# Substitutions in a minibinder against a bacterial Fido domain-containing protein

Target sequence: MRFLSLEEVIIIHDDQIERYGGSHGIRDLFLLESAIARLQTTFGGTDLYPSIFLKAAVLAHSLIKNHAFVDGNKRTGTVSMLVFLEINEYKLNISQKKLVEIILKVESGKWSLERFKKTIDINSSKIVK

Starting binder, 63 residues: MSDTKAYILGAIRLIEARFNKADGNGDPDENAERIRISELRIAAAEAGDRESAEKYNRELEAR

Computed backbone of the complex, before any changes:
């Protein structure tokens, strides 16, 4: 399983700011590092997020809710999740419009982390080469 | 550009292409129907009609 590094998430963020606007900058580096490290959290030697889909959902949720960047936290969280799925040979099978609607519900708190995890799990599939 | 940056930007471009292909290159009538059923599923869920939302979800999975 391949994880995104701090450098890679910053590359994603800077690309999104360059393409769609906003201010560059990391507001809280500790919160950014925490969001990335959370995916590999263990409890009693057990992986707290054992599936790629749970890890993808947690990455997006943490980046969106932690607000570690000055701008583009929703965009960065969403694209980081999609890149994490892609580099592990998975894809999300929902429309871009639907994904935007879901991300807005996650940000507002209308969707729980549990509902978001289920939705990513149900709608993801292995990329067949 | 660094190898890391090129790899990440390449992945983003593949993801974008996949979204565009799914929305633009599929059967237009099937795409429109999937969108319509998806809107009905969301409306049912927002209204608390769990049974209708599950029915629409099964319909989407069958397509």
């Amino acid at each position: 399983m391949r994880f995104l590094s701090l450098e890679e998430v910053i590359i994603i963020h800077d690309d999104q700011i360059e393409r769609y606007g906003g201010s560059h900058g990391i507001r809280d580096l500790f919160l950014l590092e925490s969001a990335i490290a959370r995916l590999q959290t263990t409890f009693g030697g057990t992986d707290l997020y054992p599936s790629i889909f749970l890890k993808a959902a947690v990455l997006a949720h943490s980046l969106i809710k932690n607000h570690a960047f000055v701008d583009g936290n929703k965009r960065t969280g969403t694209v980081s999740m999609l890149v994490f799925l892609e580099i592990n040979e998975y894809k999300l099978n929902i429309s871009q419009k639907k994904l935007v609607e879901i991300i807005l519900k996650v940000e507002s708190g209308k969707w729980s982390l549990e509902r978001f995890k289920k939705t990513i799990d149900i709608n993801s599939s292995k990329i067949v080469k | 550009m660094s190898d890391t940056k090129a790899y990440i930007l390449g992945a983003i471009r593949l993801i974008e292409a996949r979204f565009n292909k799914a929305d633009g290159n599929g059967d237009p009538d099937e795409n429109a129907e999937r969108i319509r059923i998806s809107e009905l599923r969301i409306a049912a869920a927002e209204a608390g009609d769990r049974e209708s939302a599950e029915k629409y979800n099964r319909e989407l999975e069958a397509r």

The target's site was largely helical, with a hydrophobic patch (Ile11, Ile12, Val79, Leu82, Val83) bordered by charged Glu8, Asp15, Arg19 and Glu86. The binder's first helix lay along it, while the second reached target Lys98. All structures and binding changes here came from computational prediction, not measurement.

## Round 1

Arginine in place of binder Leu9, with tyrosines in place of Ile15 and Glu16, was predicted to be detrimental to binding. Leu9 had touched target Asp15, Ile15 had rested on Leu82, Val83 and Glu86, and Glu16 had formed a salt bridge with Arg19. The variant could not be placed reliably. Crowding or the lost charge pair may explain that, but no single substitution could be blamed.

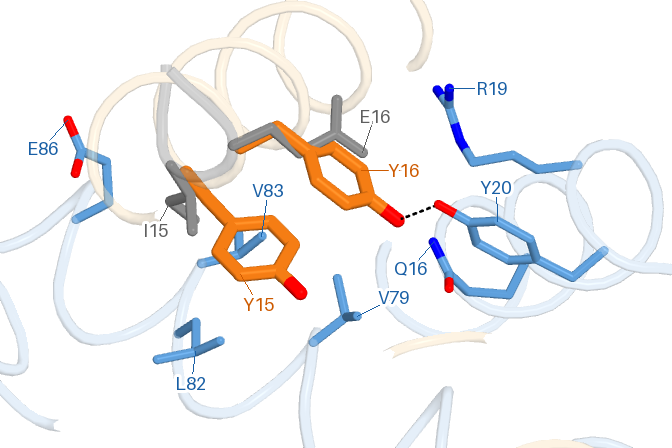
Tyrosines in place of Ile15 and Glu16 near target Arg19, Leu82 and Glu86, with old side chains gray, new ones orange and target residues blue. Here and below, any dashes link polar atoms that lie close in one sampled model; some don't hold up in repeat predictions, and the text doesn't count them.

## Round 2

Tyrosine in place of binder Ile15, leucine in place of Phe19 and valine in place of Ser38 seemed to diminish predicted affinity. Phe19 had lain against target Leu82 and Gln96, while Ser38 only grazed Lys98. No dependable pose emerged. Tyr15 was again a suspect, though it was never tested alone.

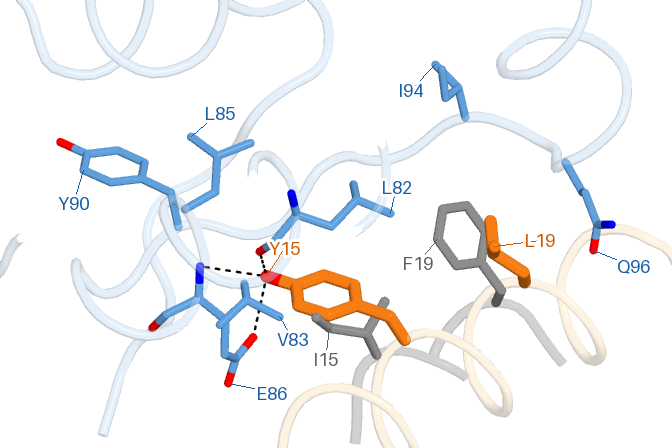
Tyrosine in place of Ile15 and leucine in place of Phe19, near target Leu82, Val83 and Gln96.

## Round 3

With alanine in place of Leu9, the binder was expected to be inferior. The leucine had leaned on target Asp15, and without it the pose was uncertain. A methyl group was probably too short to cover that edge of the site.

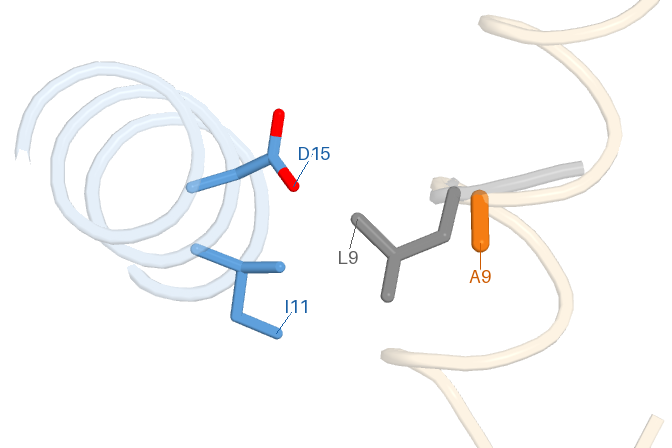
Alanine in place of Leu9, near target Ile11 and Asp15.

## Round 4

Arginine in place of binder Ile15 was predicted to be neutral for binding. In a shifted pose, it kept the contact with target Leu82, gave up Val83 and Glu86, and hydrogen-bonded to the Leu92 backbone. Binder Ala11 and Ile12 gained packing, while Arg18 left target Lys91. Arginine's long aliphatic stem and polar tip may have made this an even trade.

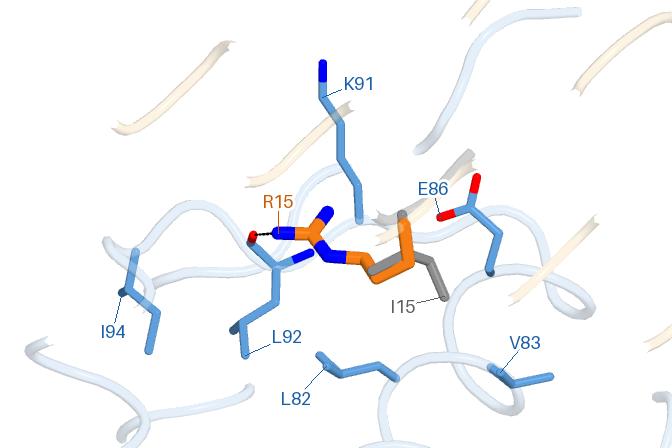
Arginine in place of Ile15, near target Leu82, Glu86 and Leu92.

## Round 5

Glutamine in place of binder Glu39 seemed to leave predicted affinity intact. This second-helix glutamate had paired with target Lys98 but also sat near like-charged Glu101. After the binder shifted, glutamine met target Tyr20, and binder Ile42 reached Lys74, Arg75 and Val100. Losing an attraction and a repulsion together may have balanced out.

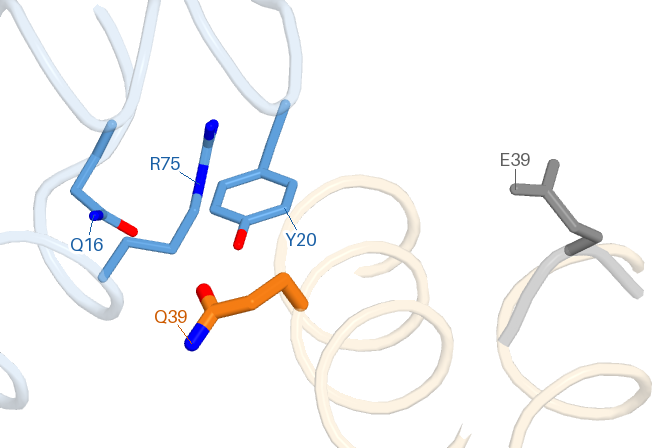
Glutamine in place of Glu39, near target Tyr20 and Arg75, with the old binder overlaid on the new pose.

## Round 6

With phenylalanine in place of Ile8, the design was modelled as an inferior binder. Ile8 had nestled among target Glu8, Ile11 and Ile12, and the variant had no trustworthy placement. Both side chains are hydrophobic, so the ring's size and shape were the likely trouble.

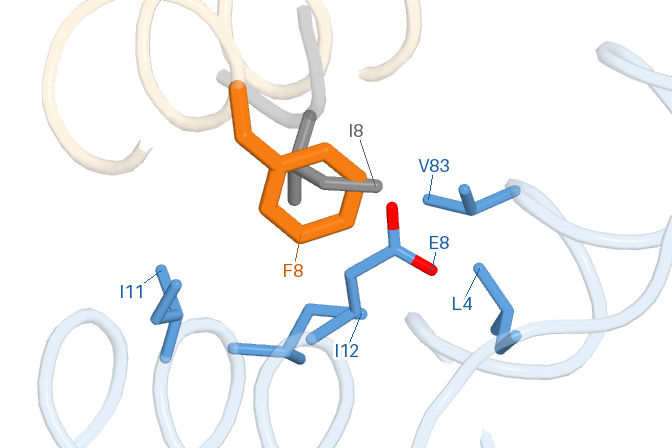
Phenylalanine in place of Ile8, near target Glu8, Ile11 and Ile12.

## Round 7

Arginine in place of binder Thr4, histidine in place of Ile8 and aspartate in place of Arg13 were predicted to be highly detrimental to binding. Thr4 had touched target Glu8, and Arg13 had formed a salt bridge with Asp15. The new contacts were unresolved, but an acid facing Asp15 and a polar ring on the hydrophobic patch could both have hurt.

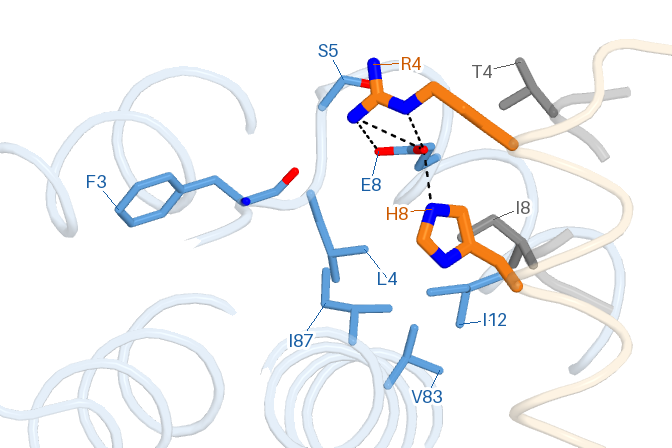
Histidine in place of Ile8 and arginine in place of Thr4, near target Leu4, Glu8 and Ile12.

## Round 8

Asparagine in place of binder Arg18 appeared to diminish computed affinity. The arginine had paired with target Glu86 and rested against Lys91. The variant's pose was unreliable, and short, neutral asparagine presumably could not replace that salt bridge.

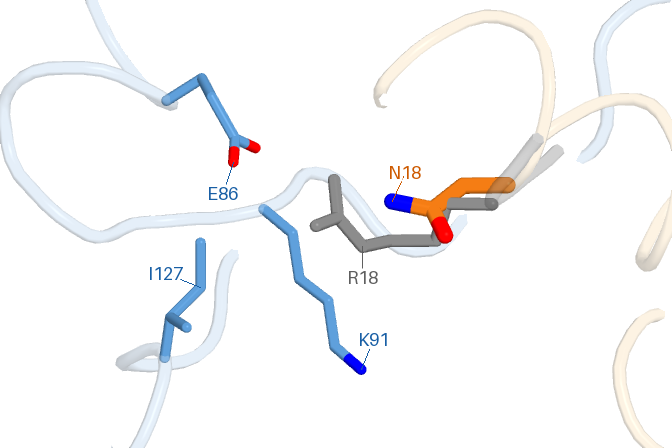
Asparagine in place of Arg18, near target Glu86 and Lys91.

## Round 9

With serine in place of Asp23, the binder was expected to be equivalent. The aspartate, at the end of the first helix, had only brushed target Ser95 and Gln96, and serine made no lasting contact. There was apparently little to lose.

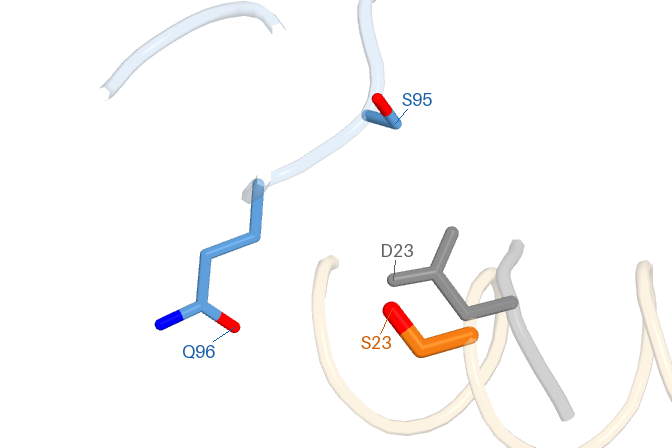
Serine in place of Asp23, near target Ser95 and Gln96.

## Round 10

Aspartate in place of binder Ile42 was predicted to be neutral for binding. The pose moved, exchanging packing against target Lys98 for a salt bridge with Lys74, close to like-charged Glu107. Binder Asn31 and Arg34 also reached target Val100. Gains and losses seemingly cancelled.

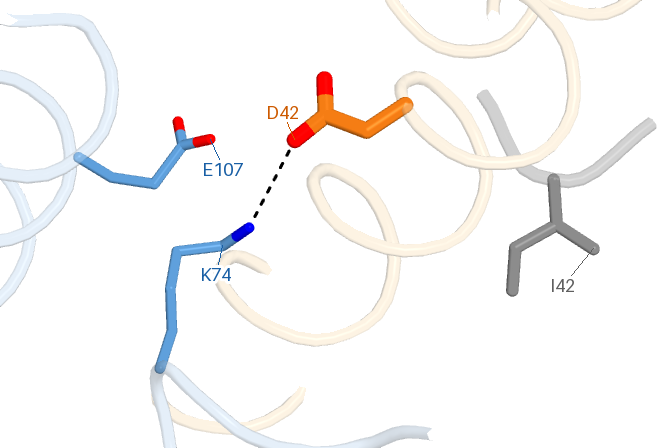
Aspartate in place of Ile42, near target Lys74 and Glu107, with the old binder overlaid on the new pose.

## Round 11

Serine in place of binder Ile42 seemed to leave modelled affinity unchanged. In a shifted pose, it hydrogen-bonded to target Lys74 and Glu107. With hydrophobic, acidic and small polar residues faring alike, position 42 was probably no anchor.

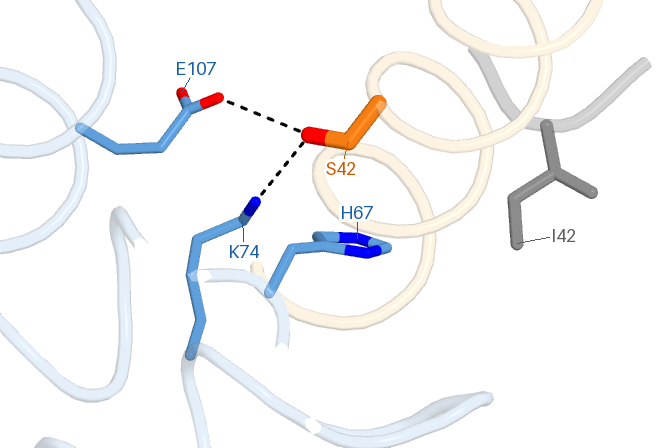
Serine in place of Ile42, near target Lys74 and Glu107, with the old binder overlaid on the new pose.

## Round 12

With isoleucine in place of Arg18, arginine in place of Ala22 and glutamate in place of Ala32, the binder was predicted to be far inferior. Neither alanine had held a target contact, and the variant found no convincing pose. Losing the bridge to target Glu86 plausibly contributed, as in round 8. The starting sequence remained the best design so far.

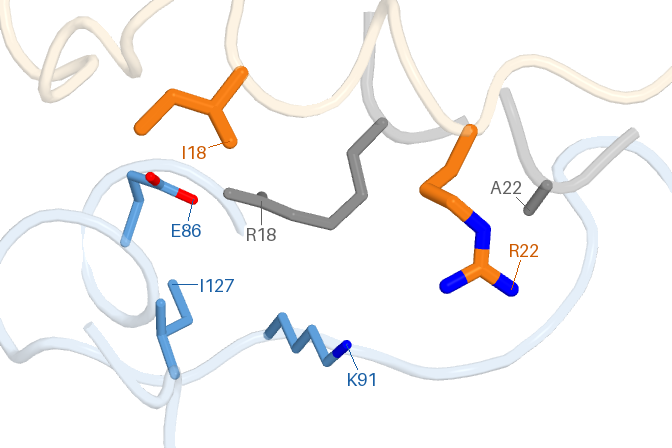
Isoleucine in place of Arg18 and arginine in place of Ala22, near target Glu86 and Lys91, with the variant overlaid on the earlier pose.

## Round 13

Lysine in place of binder Glu46 was predicted to be beneficial for binding. Neither residue at this second-helix position engaged the target consistently, but the pose shifted. Binder Ile12 gained contact with target Ile12 and Asp15, binder Glu16 drew near like-charged Asp15, and Ile15 left target Glu86. The benefit may have been indirect, perhaps through overall charge. Lys46 was carried forward.

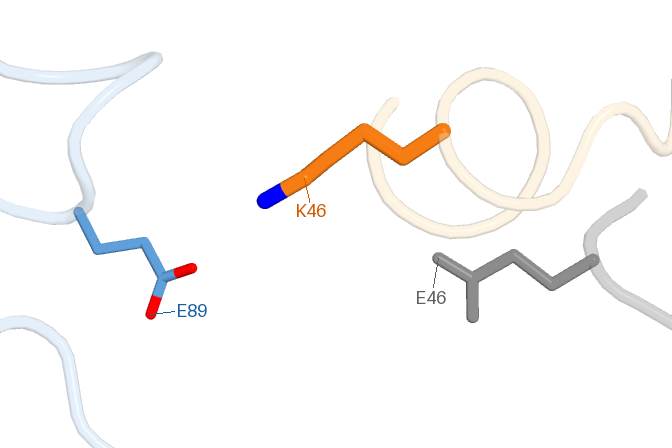
Lysine in place of Glu46, shown with target Glu89 and the old binder overlaid on the new pose.

## Round 14

Leucine in place of binder Ile12 seemed to preserve the predicted affinity of the best design so far. It still met target Asp15 and Val79 but lost target Ile12, and binder Arg18 slipped off Lys91. Either isomer apparently suited this spot, and isoleucine stayed.

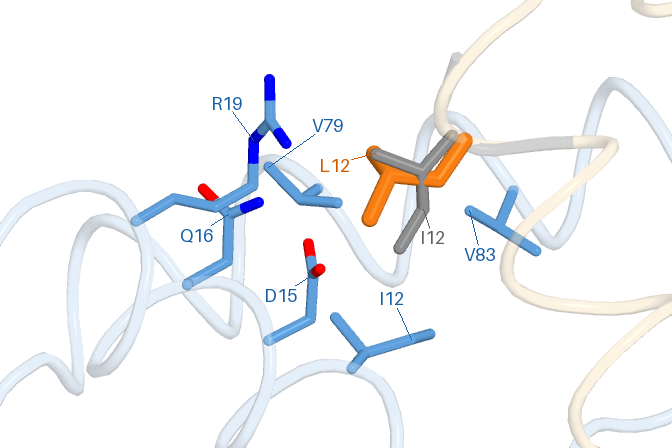
Leucine in place of binder Ile12, near target Ile12, Asp15 and Val79.

## Round 15

With leucine in place of Asp3, the binder was expected to be far superior. Neither residue, near the start of the first helix, made a persistent target contact, so the contacts did not explain the gain. Leu3 joined Lys46 in the best design so far.

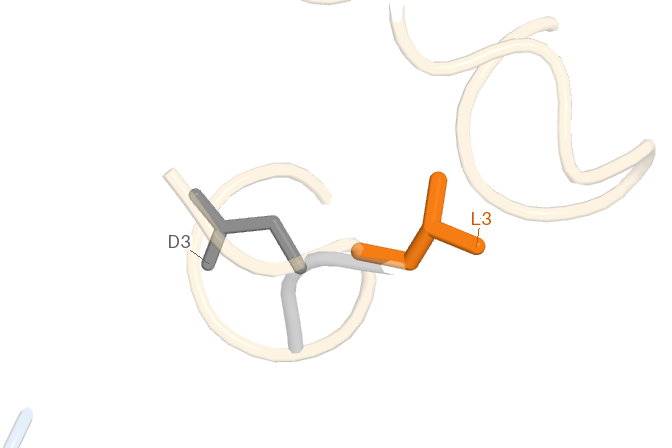
Leucine in place of Asp3, with no target residue close enough to draw.

## Round 16

Leucine in place of binder Ala11, aspartate in place of Ala32 and methionine in place of Arg41 were predicted to be highly beneficial for binding. Ala11 had sat against target Val83, whereas leucine skimmed Val83, Glu86 and Ile87. Positions 32 and 41 had no stable target contact before or after.

Elsewhere, binder Thr4 reached target Glu7 and Asp23 hydrogen-bonded to Gln96, while binder Tyr7 and Leu9 lost target Ile87 and Ile11, respectively. The first helix may have seated better, but no substitution could be credited alone. All three were kept.

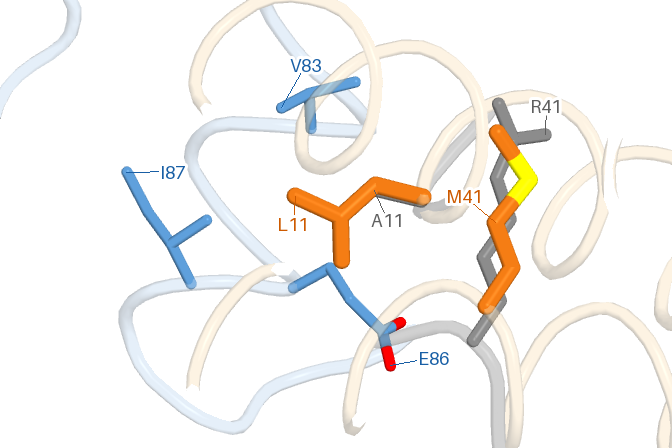
Leucine in place of Ala11 and methionine in place of Arg41, shown with target Val83, Glu86 and Ile87.

## The final design and what the predictions favored

The best design overall carried Leu3, Leu11, Asp32, Met41 and Lys46. It was predicted to bind far better than the start, with a confidently modelled interface.

Final sequence: MSLTKAYILGLIRLIEARFNKADGNGDPDENDERIRISELMIAAAKAGDRESAEKYNRELEAR

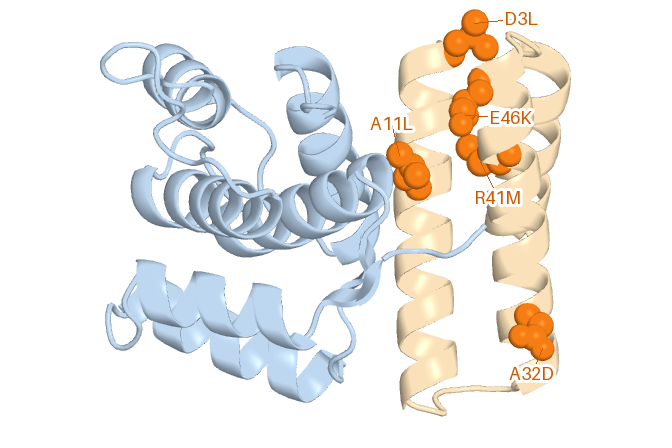
The final complex, with the target pale blue, the binder pale orange and side chains that differ from the start as orange spheres.

The predictions favored an interface carried by the binder's first helix. Aliphatic residues at 8, 12 and 15 covered the target's hydrophobic patch, flanked by Leu9 against target Asp15 and Phe19 against target Leu82, Gln96 and Leu99. Around them, binder Arg13, Glu16 and Arg18 paired with target Asp15, Arg19 and Glu86, respectively, and binder Asn20 and Asp23 hydrogen-bonded to Gln96. Leucine at 12 and arginine at 15 were tolerated, as were polar replacements at 23, 39 and 42.

They disfavored phenylalanine at 8, alanine at 9 and losing Arg18. Tyrosine at 15 and removal of the salt bridges at 13 or 16 also looked risky, though only tested in combinations. The computed gains came from keeping the hydrophobic face and its charge pairs while changing positions at or beyond the edge of the interface.